# Substitutions in a minibinder against a RapZ C-terminal domain-containing protein

## The starting design

The starting design was a helical minibinder of 80 residues, which sat with its second and third helices against a RapZ C-terminal domain-containing protein from Thermodesulfobacteriota. All structures and binding effects described here were predicted by a model, and none is an experimental result.

Target sequence: MKITLSSFGFKHQYLAADLVWDVRFLPNPFWDPVLRPLNGLQSDVAHYVLESDPGKRFLALVEPLFLFLVDAYTDQERPALTVAIGCTGGKHRSVAVVEHLSAFLRAHDRYPEVFHRDIDKE

Starting binder sequence: GHMSIEEILEEMEEIVEERLKYHANEPFAPINLKAHLSDLIEENYDEMSEEDKKNLESLIAKGKELVKEFEKEIEKRKKQ

Co-folded model of the target and the binder:
């Protein structure tokens, strides 16, 4: 089964997928002038977002949910599972979450493709 | 399209008022307010003129002030 994890920005065109998660409840790095010009591939941004209290709680719930959903889709012989994760700009929060979940799945022998749709948009 | 600096400031105060009314008891209420205010600014940033972009740090400073006032009000309500 093919797994695709995509990041996007809600201020741009909506991205349809089997699962769409709005992560705008996570701390927004745009608030910090040092983090604002960076993106979610960079560790300082990822730590700001994911080491927060809501970030830690979110990951603790979604990581086991993701493993379950991957296995459930595989058991039903589905050809693909597509997941889109959105924040406002598609550069910070959604990118950091996708990169983390990709690394998590790889550590559990599931190999998603990653697409950061809006990471280079102004 | 985009909002003027004055319209953004007015919307920020409306957001605080609404969140005090409907969302004050959420587990992460101040963090959620901060995220909402920053999303409002970010949504409008790309369409701001260069003159308006000079006001970005002032908007963020006002947002931080509003979050502190919100925190104080939530804490006051817990003591009642």
């Amino acid at each position: 089964m093919k797994i695709t994890l995509s990041s996007f920005g809600f201020k741009h065109q909506y991205l349809a997928a089997d699962l769409v998660w709005d992560v705008r409840f996570l701390p927004n790095p745009f608030w910090d002038p040092v983090l604002r010009p960076l993106n979610g591939l960079q560790s300082d941004v990822a730590h700001y977002v994911l080491e927060s209290d809501p970030g830690k709680r979110f990951l603790a719930l979604v990581e086991p949910l993701f493993l379950f959903l991957v296995d459930a889709y595989t058991d039903q012989e589905r050809p693909a599972l597509t997941v889109a994760i959105g924040c406002t700009g598609g550069k910070h929060r959604s990118v950091a979450v996708v990169e983390h979940l990709s690394a998590f799945l790889r550590a559990h022998d599931r190999y998603p493709e990653v697409f950061h749709r809006d990471i280079d948009k102004e | 399209g985009h909002m003027s600096i004055e319209e953004i400031l007015e919307e920020m105060e409306e957001i605080v008022e609404e969140r005090l009314k409907y969302h004050a008891n959420e587990p992460f209420a101040p963090i959620n307010l901060k995220a909402h205010l920053s999303d409002l600014i970010e949504e409008n940033y790309d369409e701001m003129s260069e003159e308006d972009k000079k006001n970005l740090e002032s908007l963020i400073a006002k947002g931080k002030e509003l979050v502190k006032e919100f925190e104080k009000e939530i804490e006051k309500r817990k003591k009642q």

Binder helix 2 supplied most of the interface. Its Lys34, Leu37 and Ser38, together with Ile60 and Lys64 of helix 3, surrounded target Trp31, while binder Ile41, Glu42, Tyr45 and Leu56 gathered around target Phe30. Binder Ser38, Asp39 and Glu42 hydrogen-bonded to target Asn28. Further along, binder Phe28, in a loop, lay against target Asp53, Pro54 and Arg57.

A script chose the substitutions, all in the binder. Each variant was made from the best design so far and compared with it.

## Variant 1: S38I + D46Q + K64I

S38I + D46Q + K64I was expected to be a weaker binder and was dropped. Binder Ser38 had hydrogen-bonded to target Asn28, Asp46 had formed a salt bridge with target Lys11, and Lys64 had rested on target Trp31. The variant could not be placed reliably, so its contacts were unknown. Isoleucine lacks serine's hydroxyl and glutamine lacks aspartate's charge, so lost polar contacts may have contributed.

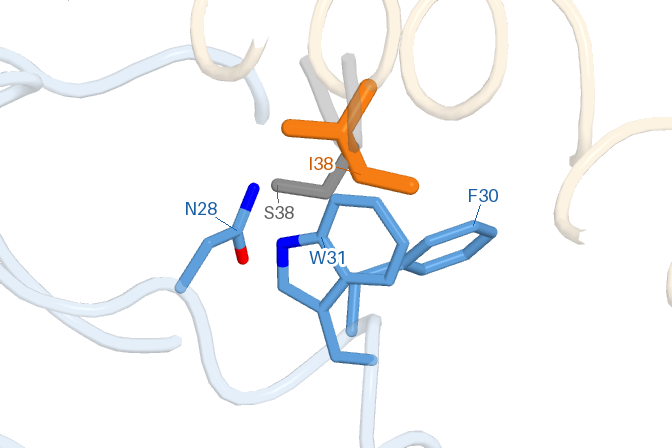
S38I is shown with the old side chain in gray, the new one in orange, and target Asn28, Phe30 and Trp31 in blue. Only one of the repeated predictions is pictured each time, with dashes for its possible hydrogen bonds; the text counts only contacts that most of the models share.

## Variant 2: E43K

With E43K, predicted binding was about the same, and Glu43 stayed. This helix 2 glutamate had leaned on target Thr88, which the lysine only grazed. Tolerance of a charge reversal suggested that the position contributed little here.

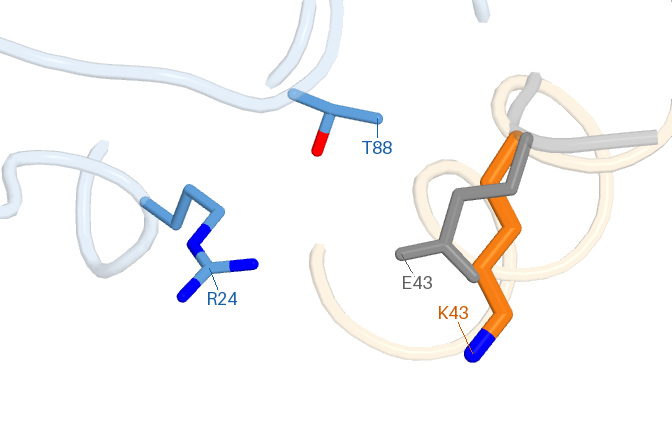
E43K is shown beside target Arg24 and Thr88.

## Variant 3: L37E

L37E was expected to make a weaker binder and was not kept. Leu37, on binder helix 2, had packed against target Trp31, and no dependable pose emerged with glutamate. A carboxylate is costly to withdraw from water, so it was probably a poor replacement for a hydrocarbon beside the indole ring.

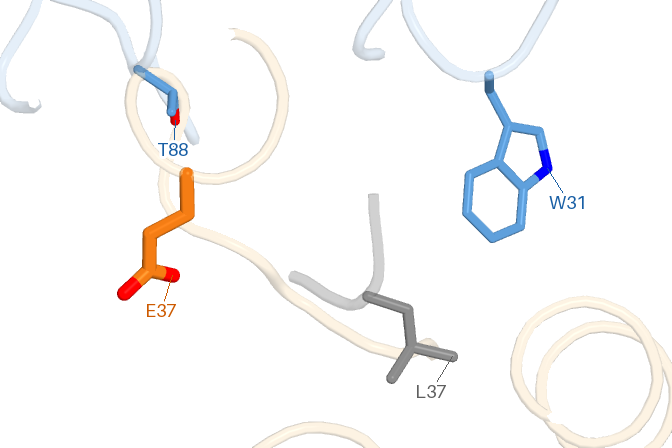
L37E is shown laid onto the earlier design's pose, with target Trp31 and Thr88.

## Variant 4: F28H + E42F + K64L

A far weaker binder was expected from F28H + E42F + K64L, which was discarded. Binder Phe28 had covered the patch around target Pro54, Glu42 had hydrogen-bonded to target Asn28 while touching Phe30 and Thr88, and Lys64 had met target Trp31. The new arrangement was uncertain. A more polar ring in the loop and the loss of a hydrogen-bond acceptor on helix 2 were both plausible costs, but the substitutions could not be judged separately.

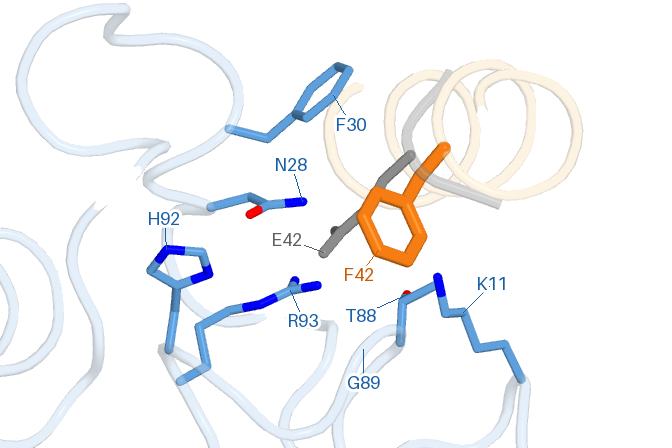
E42F is shown among target residues including Asn28, Phe30, Thr88 and Arg93.

## Variant 5: D39N

D39N was expected to be a stronger binder and became the best design so far. On binder helix 2, Asp39 had hydrogen-bonded to target Asn28 and Thr88 and formed a salt bridge with Arg93. Asn39 hydrogen-bonded to target Asn28, Arg93 and the backbone of Arg24. Binder Glu43 also gained a salt bridge with that Arg24.

Asparagine is nearly the size of aspartate, but its amide can donate hydrogen bonds as well as accept them. That versatility may have suited this polar site better than a negative charge.

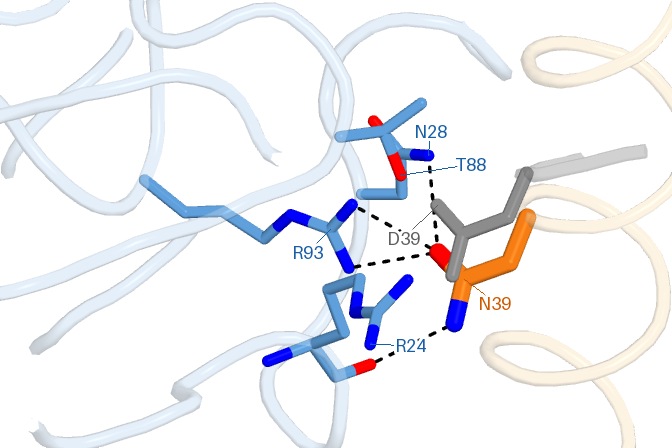
D39N is shown with target Arg24, Asn28, Thr88 and Arg93.

## Variant 6: I60V

I60V was expected to yield a weaker binder, so Ile60 remained. Both side chains reached from binder helix 3 to target Trp31, and contact partners alone did not explain the difference. Valine is one carbon smaller and may have fitted the ring less snugly.

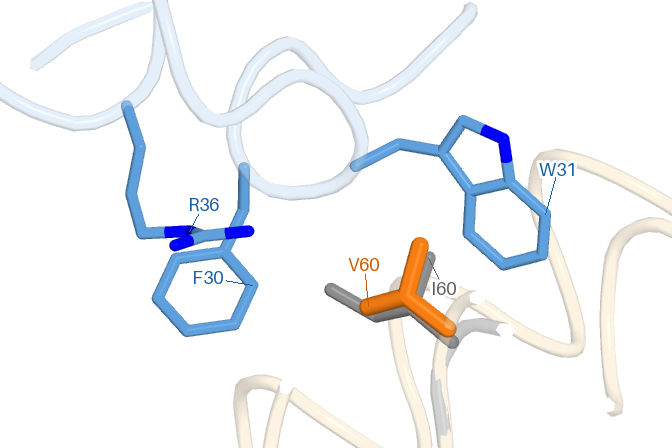
I60V is shown near target Phe30, Trp31 and Arg36.

## Variant 7: K34Q

With K34Q, the design was expected to be a stronger binder, and the substitution was carried forward alongside D39N. Lys34, on binder helix 2, had lain against target Trp31. Glutamine preserved that packing and added a hydrogen bond to target Tyr48, while binder Ile41 regained its starting contact with target Phe30. Glutamine probably offered enough hydrocarbon for the tryptophan while placing its amide within reach of the tyrosine.

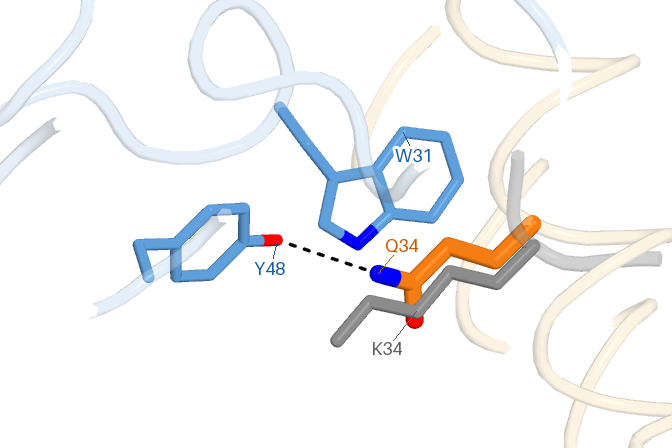
K34Q is shown with target Trp31 and Tyr48.

## Variant 8: I41E

I41E was expected to be a much weaker binder and was set aside. Ile41, on binder helix 2, had rested against target Phe30. Glutamate still touched that ring and also contacted target Trp31, forming a hydrogen bond with it. However, binder Gln34 lost its bond to target Tyr48, and binder Leu56 lost contact with target Arg36. The new hydrogen bond apparently could not repay those losses and the cost of placing a charge among aromatic rings.

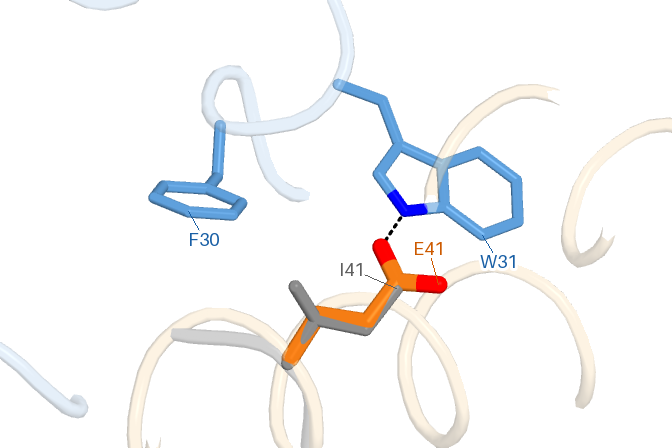
I41E is shown beside target Phe30 and Trp31.

## Variant 9: I31F + Q34I + N39Q

I31F + Q34I + N39Q was expected to produce a far weaker binder and went no further. Along binder helix 2, Ile31 had touched target Pro27 and Pro54, Gln34 had bonded to target Tyr48, and Asn39 had occupied the polar site at target Asn28. No trustworthy pose was found. Isoleucine could not supply Gln34's side-chain hydrogen bond, and the other replacements added bulk, so any of them might have contributed.

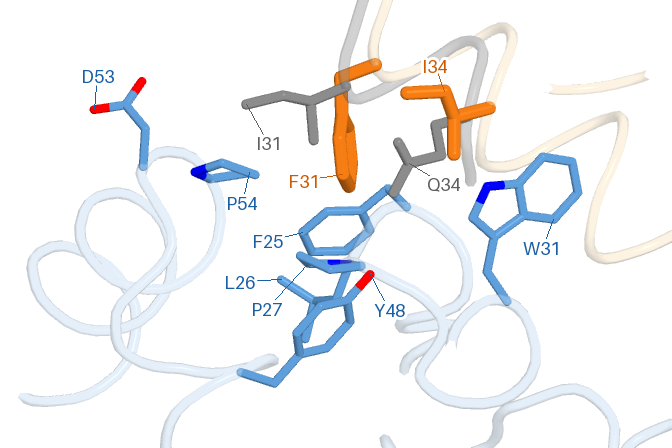
I31F and Q34I are shown with target residues including Pro27, Trp31, Tyr48 and Pro54.

## Variant 10: I31V

I31V left expected binding essentially unchanged and was not adopted. Like isoleucine, valine at this helix 2 position touched target Pro27 and Pro54, although binder Ile41 lost contact with target Phe30. The same shortening that had been costly at binder position 60 was tolerated here, suggesting a less demanding fit.

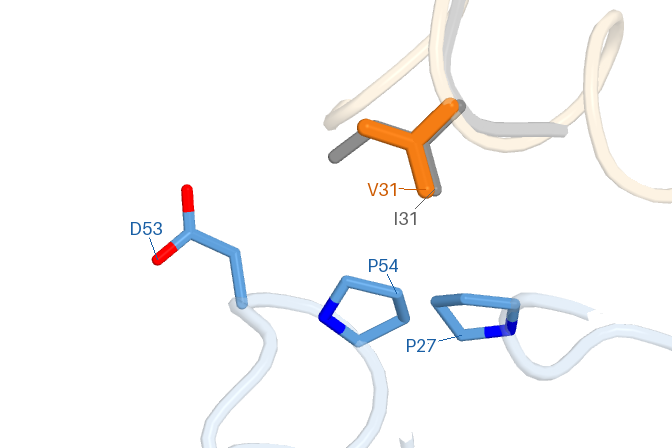
I31V is shown with target Pro27, Asp53 and Pro54.

## Variant 11: K64F

A weaker binder was expected from K64F, and Lys64 was retained. Lysine and phenylalanine both reached target Trp31 from binder helix 3, so the contacts left the result unexplained. Offering the tryptophan an aromatic neighbor was not enough to improve the prediction.

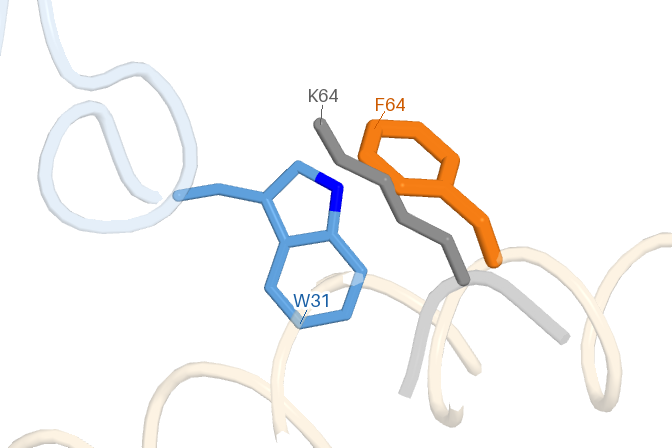
K64F is shown next to target Trp31.

## Variant 12: I31T + S38F + L56F

I31T + S38F + L56F was expected to be a far weaker binder and was dropped. Binder Ile31 had met target Pro27 and Pro54, Ser38 had nestled against target Asn28 and Trp31, and Leu56 had touched target Phe30 and Arg36. The variant's placement was unresolved. Crowding from a large ring in place of serine was one possible cause, though it was not tested alone.

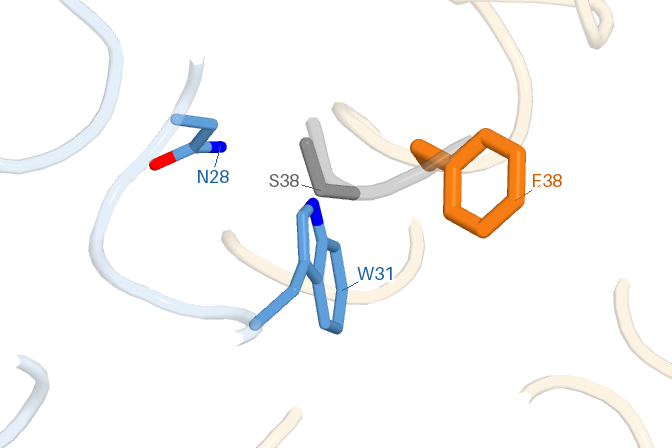
S38F is shown with target Asn28 and Trp31.

## Variant 13: N39S + L56K + I60V

With N39S + L56K + I60V, a much weaker binder was expected, and nothing was carried forward. Its contacts could not be assigned reliably. Serine may have been too short to reproduce binder Asn39's hydrogen bonds, and lysine introduced a charge where binder Leu56 had met target Phe30 and the positively charged Arg36. I60V, beside target Trp31, had already been unfavorable alone.

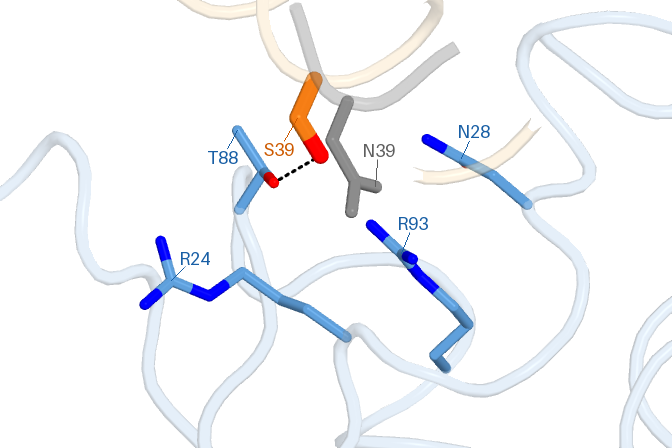
N39S is shown with target Arg24, Asn28, Thr88 and Arg93.

## Variant 14: I31D + Q34Y + I60W

I31D + Q34Y + I60W was expected to make a far weaker binder and was rejected. Binder Ile31 had touched target Pro27 and Pro54, and Gln34 had engaged target Trp31 and Tyr48, but neither replacement held a consistent contact. Binder Trp60 still met target Trp31, while binder Phe28 lost its packing on target Asp53, Pro54 and Arg57. The combination seemed to loosen the loop end of the interface, perhaps partly by bringing a negative charge near target Asp53.

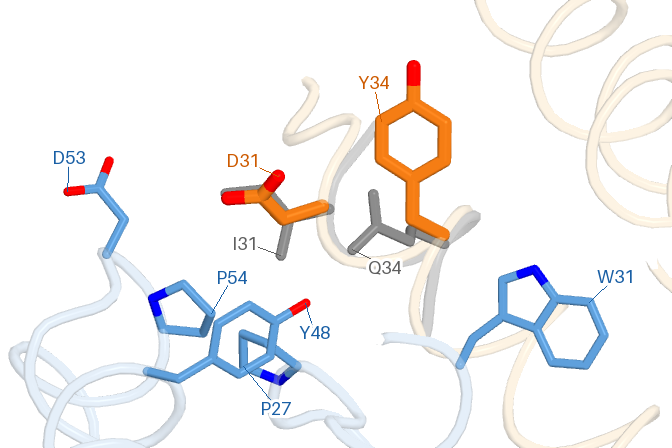
I31D and Q34Y are shown with target Pro27, Trp31, Tyr48, Asp53 and Pro54.

## Variant 15: N39G

N39G was expected to be a far weaker binder, so Asn39 stayed. Its hydrogen bonds to target Arg24, Asn28 and Arg93 gave way to glancing contact with Asn28 and Thr88. Binder Ser38 gained a hydrogen bond to target Asn28, which evidently did not compensate. This single substitution supported the importance of the Asn39 side chain, although glycine's flexibility may also have destabilized helix 2.

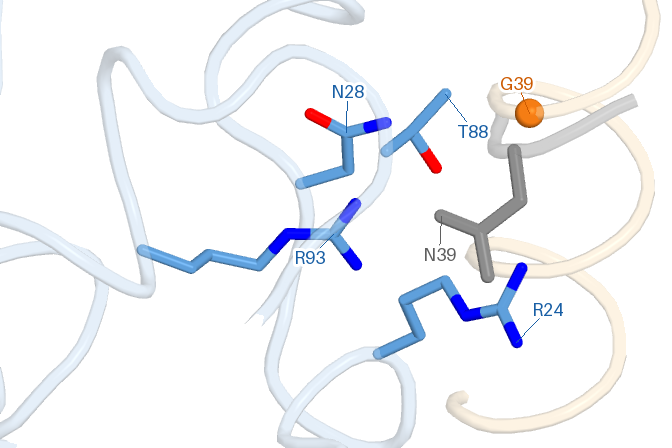
N39G is shown with target Arg24, Asn28, Thr88 and Arg93.

## Variant 16: I31A + N32Y + S38A

A stronger binder was expected from I31A + N32Y + S38A, and all three helix 2 substitutions were kept. Binder Ala31 held contact with target Pro54 but gave up Pro27. Where binder Asn32 had only brushed target Phe25, tyrosine packed against both Phe25 and Pro54. Binder Ala38 sat against target Asn28 and Trp31, as serine had. In addition, binder Gln34 gained a hydrogen bond to the backbone of target Asn28, and binder Ala35 met target Phe25.

The tyrosine plausibly extended the nonpolar interface, while the alanines, being small and favorable to helices, may have helped it settle closely. No variant separated their contributions.

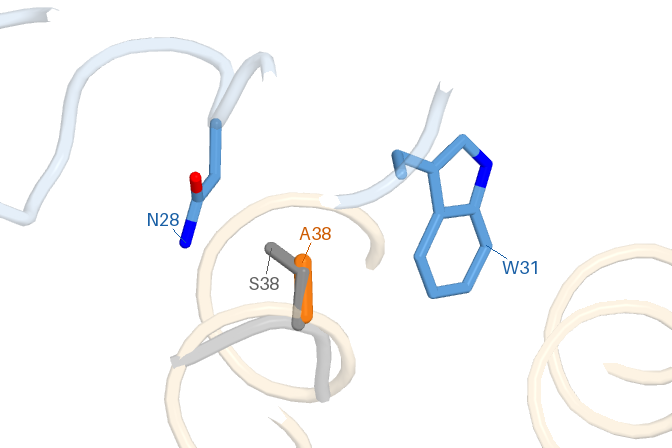
S38A is shown with target Asn28 and Trp31.

## Variant 17: A35K + A38S + N39Y

A35K + A38S + N39Y was expected to be a much weaker binder and was discarded. Binder Ala35 had faced target Phe25, Ala38 had faced target Asn28 and Trp31, and Asn39 had bonded within the neighboring polar site. Without a reliable pose, the cause remained uncertain. Serine had been accommodated earlier, so the bulky lysine and tyrosine were the likelier difficulties.

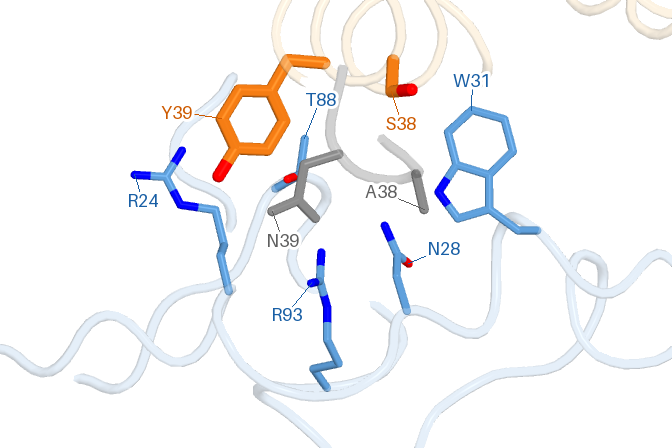
N39Y and A38S are shown with target Arg24, Asn28, Trp31, Thr88 and Arg93.

## Variant 18: E26D

E26D was expected to bind about equally well and was not retained. Neither acid at this binder loop position made lasting contact with the target. Binder Gln34 lost its bond to the backbone of target Asn28, suggesting that this bond was not essential.

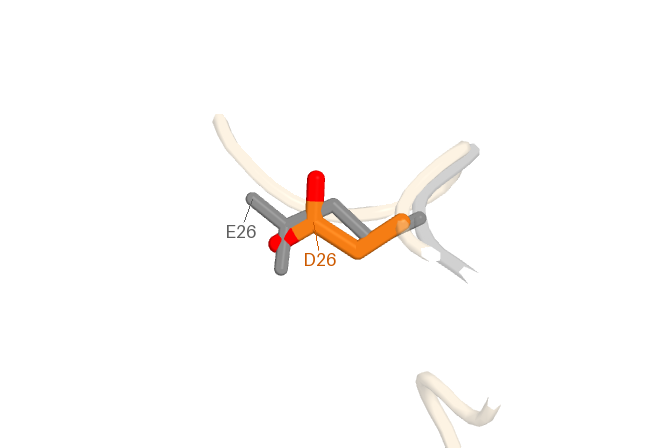
E26D is shown with no target residue close enough to be drawn.

## Variant 19: E13R + A61E + K72E

E13R + A61E + K72E made no appreciable difference to predicted binding, and the best design so far stood. Binder position 13 on helix 1 and positions 61 and 72 on helix 3 had no persistent target contact before or after, which probably explained their tolerance of altered charge.

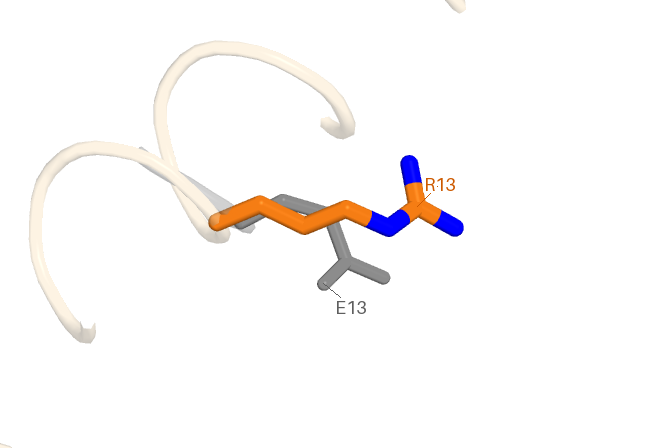
E13R is shown with no target residue near enough to appear.

## The final design

The best design overall was variant 16, carrying I31A + N32Y + K34Q + S38A + D39N relative to the start. It was expected to be a far stronger binder than the starting design, and its interface was modelled with confidence.

Final binder sequence: GHMSIEEILEEMEEIVEERLKYHANEPFAPAYLQAHLANLIEENYDEMSEEDKKNLESLIAKGKELVKEFEKEIEKRKKQ

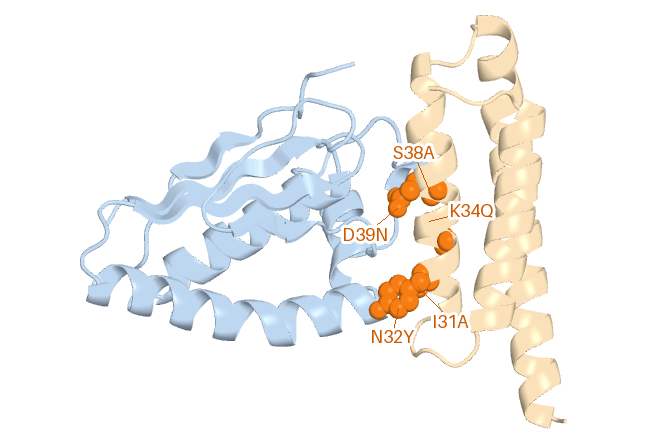
The final complex is shown with the target in pale blue, the binder in pale orange, and side chains that differ from the start as orange spheres.

## What this target wants from a binder

The predictions favored nonpolar cover for target Phe30 and Trp31, supplied by binder Leu37, Ile41, Tyr45, Leu56 and Ile60. Glutamate at binder position 37 or 41, valine at 60 and phenylalanine in place of Lys64 were each disfavored alone.

Beside this patch, they favored neutral amides: binder Gln34 for target Tyr48, and binder Asn39 for target Asn28, Arg93 and the Arg24 backbone. Glycine at binder position 39 was strongly disfavored. Binder Glu42, Asp46 and Glu57 formed salt bridges with target Arg93, Lys11 and Arg36, respectively, although none was tested alone.

Around target Phe25 and Pro54, the favored design used the aromatic binder residues Phe28 and Tyr32, and it kept small alanines at positions 31, 35 and 38 along helix 2. Combinations that put bulky residues at those three positions fared poorly. Overall, the predictions favored small side chains where helix 2 approached the target, amides at the polar sites, and no new negative charge against the target's aromatic pair.